# Mutating a minibinder against an HAD-IA family hydrolase

The target was an HAD-IA family hydrolase from Actinomycetes.

Target sequence: MEFEADAALFDVNGTLLRFGRALPGAVDLVSALPKHRWAIVTTALAAGTSPRLAAQGFPLPDVVIGGEDVTVGKPDPEGYLLAASRLGVDPARCVVFEDTVRGVSAGRAAGATVVAIATTRPAAQLSRADAVVDSLTGIRIEVTLAGSLLVRTSP

Starting binder: GFNFNLESGSEEEFYESLDMLEDYFYKNVDKLMMSEDPSPEKYIEILEEFESDYEILLEAYEENQ

Predicted structure:
């Protein structure tokens, strides 16, 4: 699958980290992104999540949305809509990376393209996503000359 | 820790319970990292509680199969 986006929005637990450790391909994927072209959206506390990511070698994006920043958690799209708003992008031009049914539902409800990572759930439960991959190592994101993101997924 | 009661034993019920357990674990880790005394010993306690709760959840699910 291949498409363009203006920003990438990442869940953390089960998507970038599992039990406090970076998942395969996660650091490399986000390290290639400009700080203003991606965000984190987590149901956990943003204040605690940022140090855990830094400890695993992640760069931090300009926008981190935690449970303390929203009124309603996933599957409500509020967190993803807030992230898109703070990045100054249309949520329909975002790609969401998620590992749970609730998270896929949140990204879809925001109007984003959703890529699901089958780390914590069987791929069959994630079929409402636009694409499902086994790990982030199956994802490539290139920054185009126009400054957009070209996203490629490989099962 | 968590107290699980899987009424139907469905796969959906299992993953909903796992979602709740994982959310609880990560919130406790975040609270530890923001505390006055974040230590490896306290992190191990949180992890052991999670592992114990996960084993209970898995056992409850398997018994309903």
């Amino acid at each position: 699958m291949e498409f363009e986006a203006d920003a990438a929005l990442f869940d953390v637990n089960g998507t970038l980290l599992r039990f406090g450790r970076a998942l395969p391909g996660a650091v490399d994927l986000v390290s290639a992104l400009p700080k203003h072209r991606w965000a984190i959206v987590t149901t956990a506390l943003a204040a605690g999540t940022s140090p855990r990511l830094a400890a695993q070698g992640f760069p931090l994006p300009d926008v981190v949305i935690g449970g303390e920043d929203v009124t309603v958690g996933k599957p409500d799209p509020e967190g993803y809509l807030l992230a898109a708003s703070r990045l100054g992008v249309d949520p329909a031009r975002c790609v969401v990376f998620e590992d749970t049914v609730r998270g896929v539902s949140a990204g879809r409800a925001a109007g984003a393209t959703v890529v699901a990572i089958a780390t914590t759930r069987p791929a069959a439960q994630l079929s409402r996503a636009d694409a499902v991959v086994d790990s982030l190592t199956g994802i490539r994101i290139e920054v185009t000359l126009a400054g957009s993101l070209l996203v490629r997924t490989s099962p | 820790g968590f107290n699980f009661n899987l009424e139907s034993g469905s796969e959906e019920e299992f993953y909903e319970s796992l979602d709740m357990l994982e959310d609880y674990f990560y919130k406790n880790v975040d609270k530890l990292m923001m505390s006055e005394d974040p230590s490896p010993e306290k992190y191990i306690e949180i992890l052991e509680e999670f592992e114990s709760d996960y084993e209970i959840l898995l056992e409850a699910y398997e018994e309903n199969q």

All structures here were computer models, and all binding outcomes were predicted from them rather than measured.

## 1. D23L + K27A

D23L + K27A was predicted to destabilize the complex. Both mutations removed charges from the binder's first helix. Neither the starting design nor the mutant docked convincingly, so no contact explained the difference, and the start remained the incumbent.

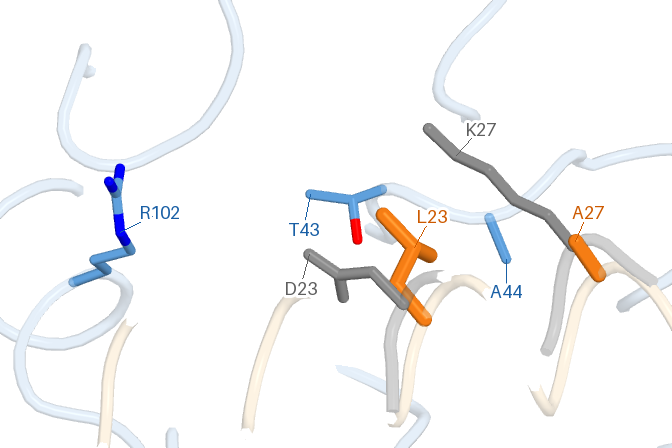
D23L + K27A with target T43, A44 and R102, showing old side chains in gray, new ones in orange and target residues in blue. Each close-up shows one of several predicted models, with close polar atoms joined by dashes; the text follows the consensus of the predictions, so the two can differ.

## 2. E12Q + D23A

For E12Q + D23A, the prediction was a less stable complex. The first helix lost two carboxylates, and the binder's placement stayed too uncertain to interpret.

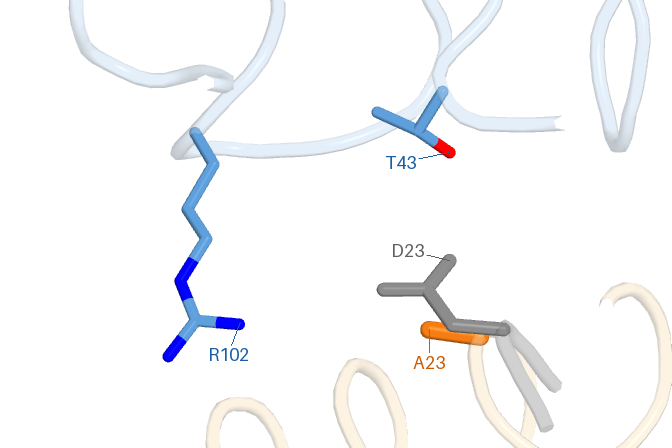
D23A with target T43 and R102.

## 3. E16D + D19E

E16D + D19E was predicted to stabilize the complex and became the incumbent. A well-defined binding mode appeared, in which both new residues formed salt bridges with target R121 and binder E19 also lay against target T100. Charge was unchanged, so shortening one acid and lengthening the other probably gave a better fit around the arginine.

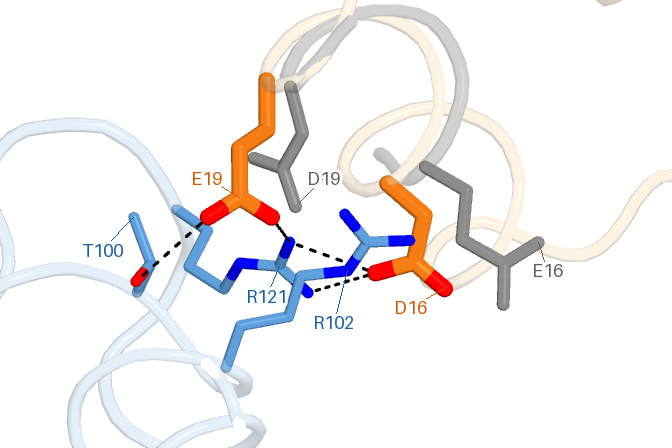
E16D + D19E with target T100, R102 and R121.

## 4. Y26H + M34L

Y26H + M34L left predicted stability essentially unchanged and was not kept. The histidine still touched target N13 and F19 but lacked the tyrosine's hydrogen bond to the F19 backbone. Leucine took over methionine's packing against target A47 and G48, while binder Y15 lost contact with target T120. Similar ring and nonpolar surfaces apparently sufficed.

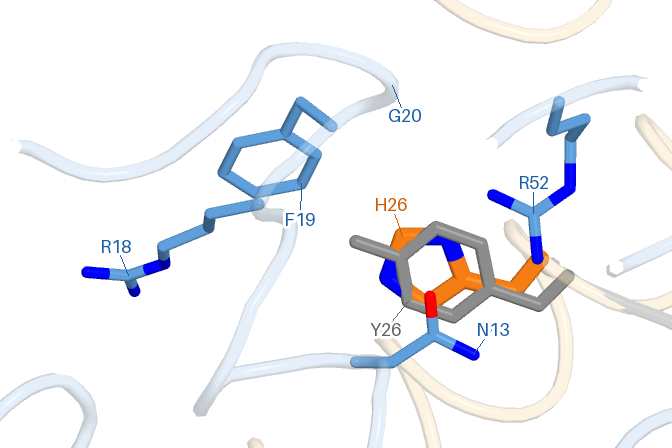
Y26H with target N13, R18, F19, G20 and R52.

## 5. E12H + K27S

E12H + K27S was predicted to destabilize the complex severely. In the incumbent, binder E12 rested against target Q125 and binder K27 grazed target T43. The mutant had no reliable placement, a loss these modest contacts did not readily explain.

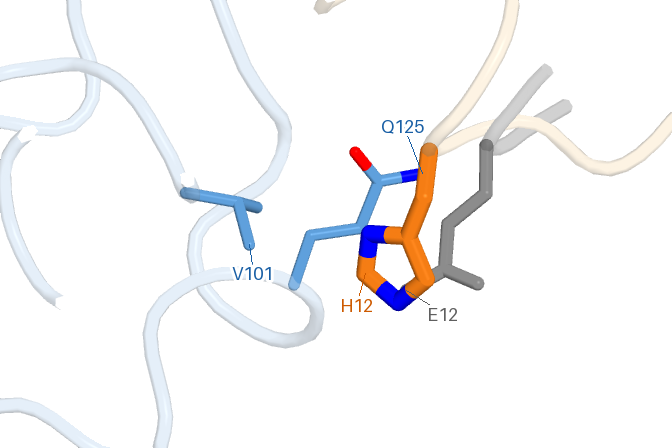
E12H with target V101 and Q125.

## 6. E12I + F25W

With E12I + F25W, predicted stability fell sharply and the binding mode became uncertain. Isoleucine replaced the acid beside target Q125, and tryptophan enlarged a ring that had packed against target F19. Lost polarity or crowding could have been responsible.

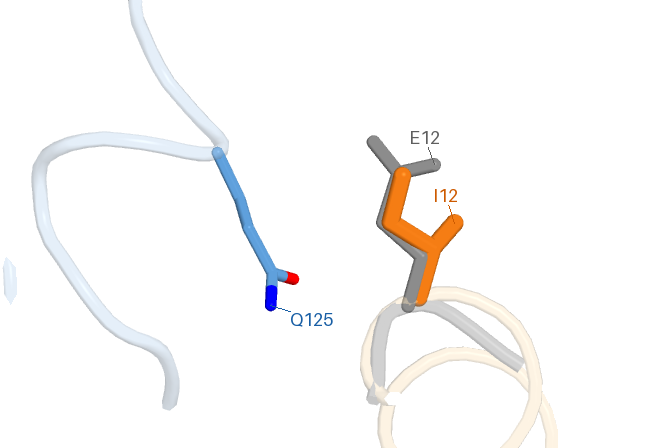
E12I laid onto the incumbent's pose, with target Q125.

## 7. E11D + K27F

E11D + K27F was predicted to destabilize the complex greatly, leaving no dependable docking. Binder E11 had hydrogen-bonded to target Q125, which a shorter acid might not reach. Phenylalanine also put an uncharged ring where lysine had skimmed target T43, so the cause remained ambiguous.

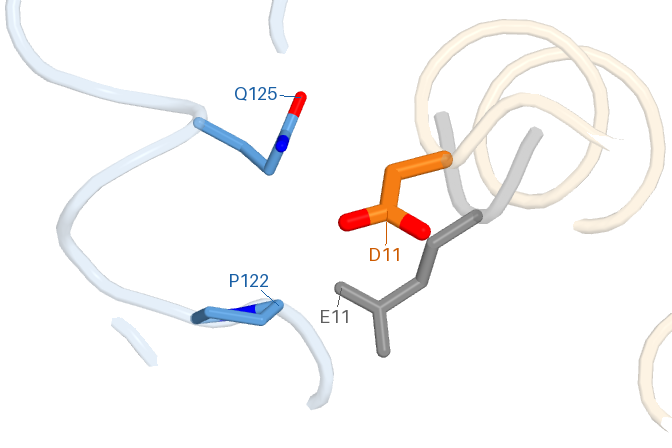
E11D with target P122 and Q125.

## 8. D16R + M34N

The models predicted strong destabilization for D16R + M34N, and no clear binding mode. Arginine probably repelled target R121, the former salt-bridge partner of binder D16. Asparagine meanwhile offered a short polar group where methionine had covered target A47 and G48.

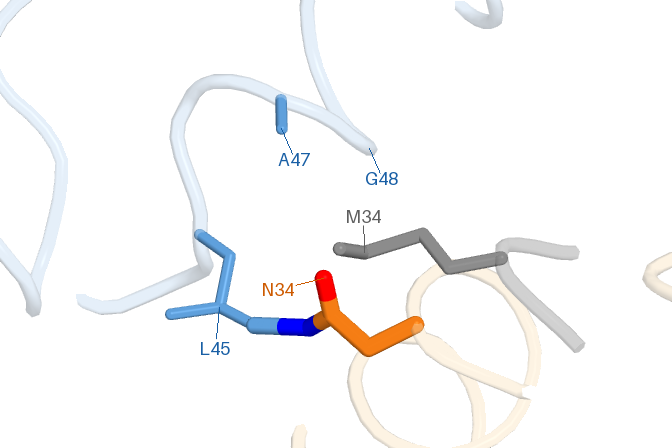
M34N with target L45, A47 and G48.

## 9. Y15W + D30E

Y15W + D30E was predicted to make the complex far less stable. Binder Y15 had lain along target T120, R121 and P122, with a backbone hydrogen bond to R121. Binder D30 had touched target L45 and G48, hydrogen-bonded to the L45 backbone and formed a salt bridge with target R52. The enlarged residues no longer docked reliably, suggesting that at least one site had little spare room.

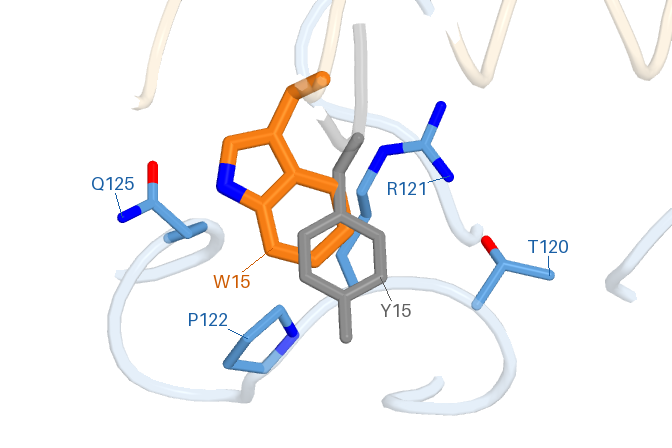
Y15W with target T120, R121, P122 and Q125.

## 10. E11R + D16E

A large loss of stability was predicted for E11R + D16E, whose placement was unresolved. Arginine reversed the charge of the binder's hydrogen-bond partner for target Q125. Position 16 regained its original glutamate, perhaps too long to pair as well with target R121.

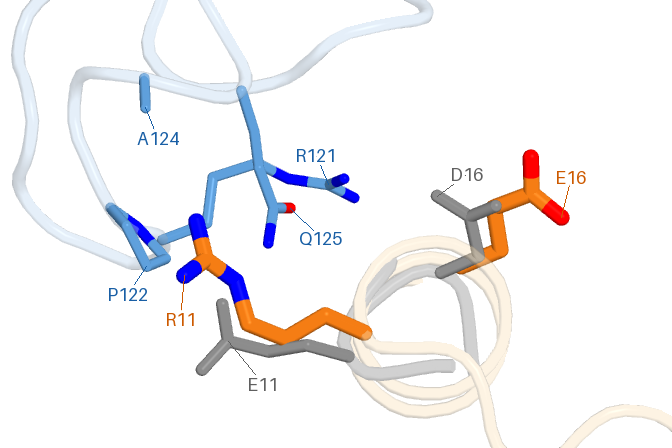
E11R + D16E laid onto the incumbent's pose, with target R121, P122, A124 and Q125.

## 11. E19D + V29T

E19D + V29T was predicted to destabilize the complex markedly, and the defined binding mode disappeared. Binder V29 had only brushed target R52, whereas binder E19 had reached target T100 and R121. The shortened acid was therefore the likelier cause, though it was not tested alone.

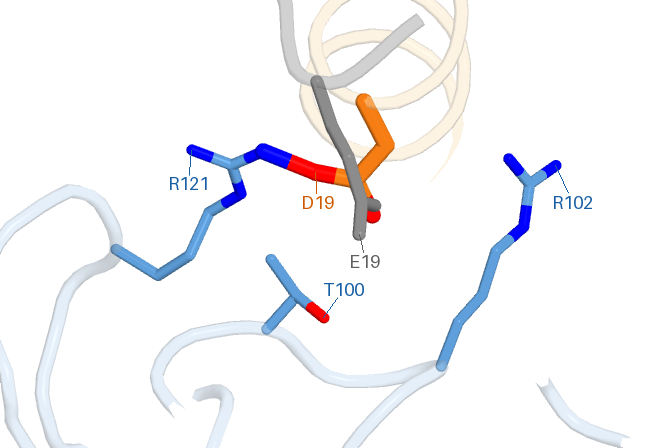
E19D with target T100, R102 and R121.

## 12. D16Y + E19Q

Under D16Y + E19Q, the modeled complex became much less stable and lost its clear geometry. Both binder acids that had paired with target R121 were now neutral. Glutamine preserved glutamate's length but could not form a salt bridge, consistent with a need for negative charge here.

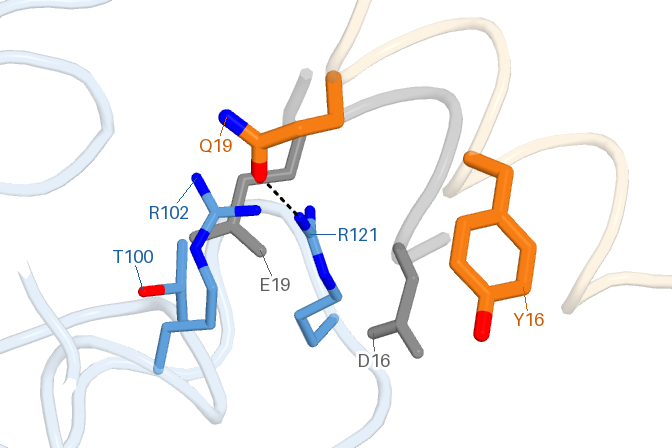
D16Y + E19Q with target T100, R102 and R121.

## 13. K27R + P40I

K27R + P40I was predicted to stabilize the complex, and both mutations were carried forward. Arginine, like lysine, only grazed target T43, and position 40 in the binder's second helix had no lasting target contact before or after. Elsewhere, binder Y43 gained packing and a hydrogen bond with target R52, and binder E51 met target F19 as binder E22 and F25 left it. The benefit may have come indirectly, from an adjustment of the helices.

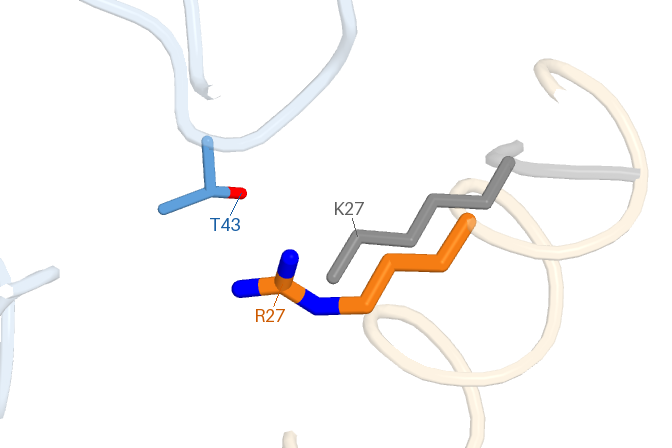
K27R with target T43.

## 14. M20L + M33I

For M20L + M33I, the prediction was a more stable complex, making it the new incumbent. The methionines had made only glancing contact with target R102 and R52, respectively. Binder L20 now packed against R102, and binder I33 against target G48, P51 and R52. Branched hydrocarbons plausibly fitted these surfaces better, including the arginines' nonpolar stems.

Binder D16 gained a backbone hydrogen bond with target R102, binder D30 bonded to the target T49 backbone, and binder F25 returned to target F19. In exchange, binder Y15 and Y43 lost their hydrogen bonds to target R121 and R52, and binder E19 stopped packing against target R102.

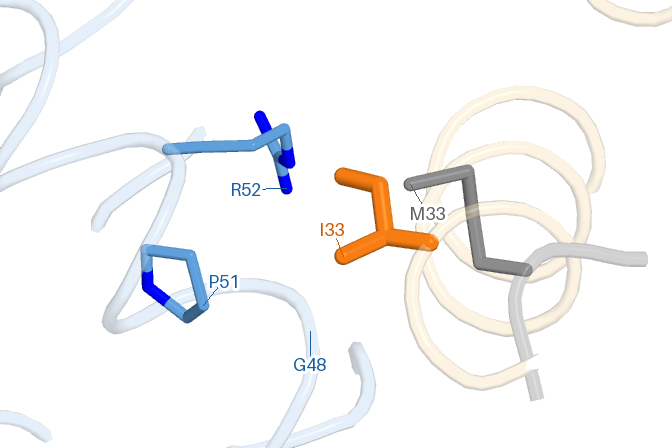
M33I with target G48, P51 and R52.

## 15. F25W + V29T

F25W + V29T was predicted to destabilize the complex substantially, with no trustworthy docking. Tryptophan may have crowded target F19, where the phenylalanine had fitted, while threonine added a hydroxyl at the edge of target R52. Each mutation had appeared in an earlier unfavorable pair, so neither could be singled out.

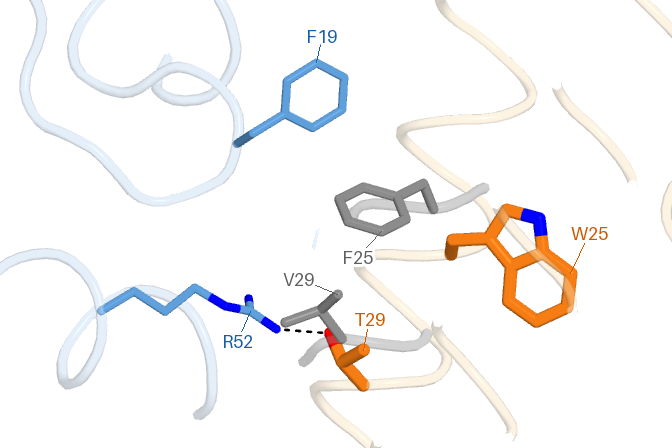
F25W + V29T with target F19 and R52.

## 16. S17E + M34I

Greater stability was predicted for S17E + M34I, which replaced the incumbent. Binder position 17 had no persistent target contact as either serine or glutamate. Methionine 34 had touched target L45, A47 and G48, while isoleucine kept only A47. The contacts did not explain the gain, although added negative charge may have suited the arginine-rich site.

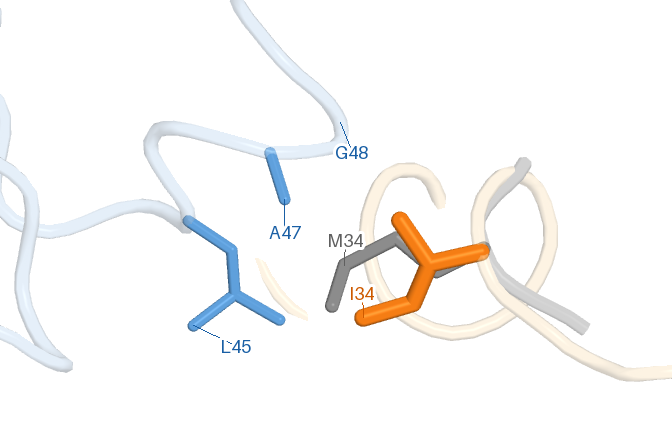
M34I with target L45, A47 and G48.

## 17. E12P + Y15P

E12P + Y15P was predicted to destabilize the complex drastically. Binder E12 had touched target Q125 and made a backbone hydrogen bond with target R121, while binder Y15 covered target T120, R121 and P122. The prolines removed both side chains and probably distorted the first helix, and no credible placement remained.

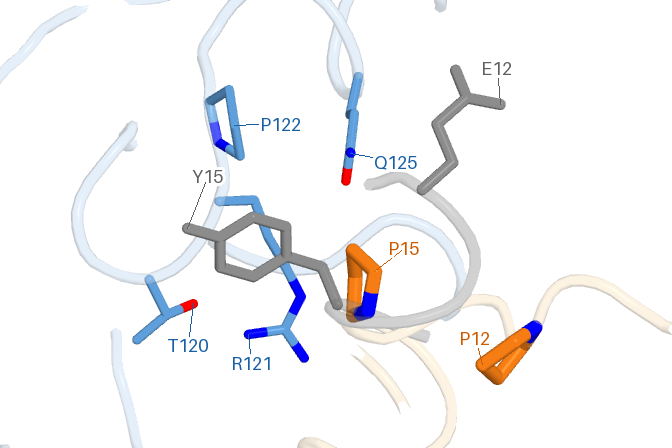
E12P + Y15P with target T120, R121, P122 and Q125.

## The final design

Mutant 16 was the best overall, with a confidently modeled interface and far greater predicted stability than the start. It carried E16D + S17E + D19E + M20L + K27R + M33I + M34I + P40I.

Final binder: GFNFNLESGSEEEFYDELELLEDYFYRNVDKLIISEDPSIEKYIEILEEFESDYEILLEAYEENQ

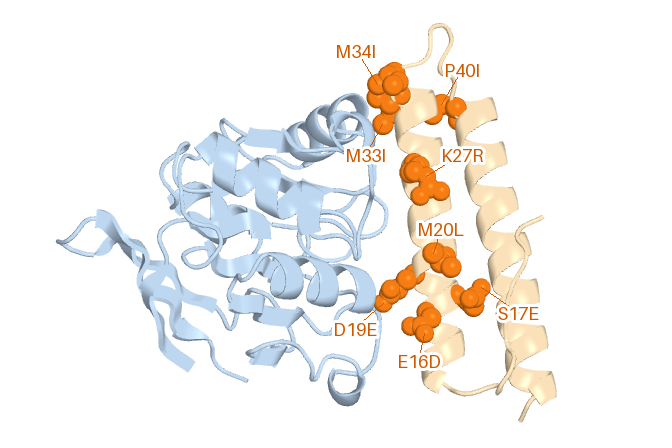
The final complex, with the target in pale blue, the binder in pale orange and side chains differing from the start as orange spheres.

## What this target wanted

The predictions favored an acidic first helix with side chains matched in length to the target's arginines. Binder D16 paired with target R121, E19 with target R102 and R121, E22 with target R18, and D30 with target R52. Further hydrogen bonds joined binder E11 to target Q125, D23 to target T43, and D30 to target L45 and T49.

The favored packing used aromatic binder residues: Y15 on target T120 to P122, and F25, Y26 and F50 around target F19, with histidine apparently tolerated at 26. Branched nonpolar residues completed it, with binder L20 on target R102, I33 on target G48 and R52, and I34 on target A47.

The predictions argued against neutralizing, reversing or resizing the binder's acids at 11, 12, 16, 19, 23 and 30, and against tryptophan at 15 or 25, polar residues at 29 or 34, loss of positive charge at 27, and proline within the first helix. Because all mutations came in pairs, each single-position preference remained an inference.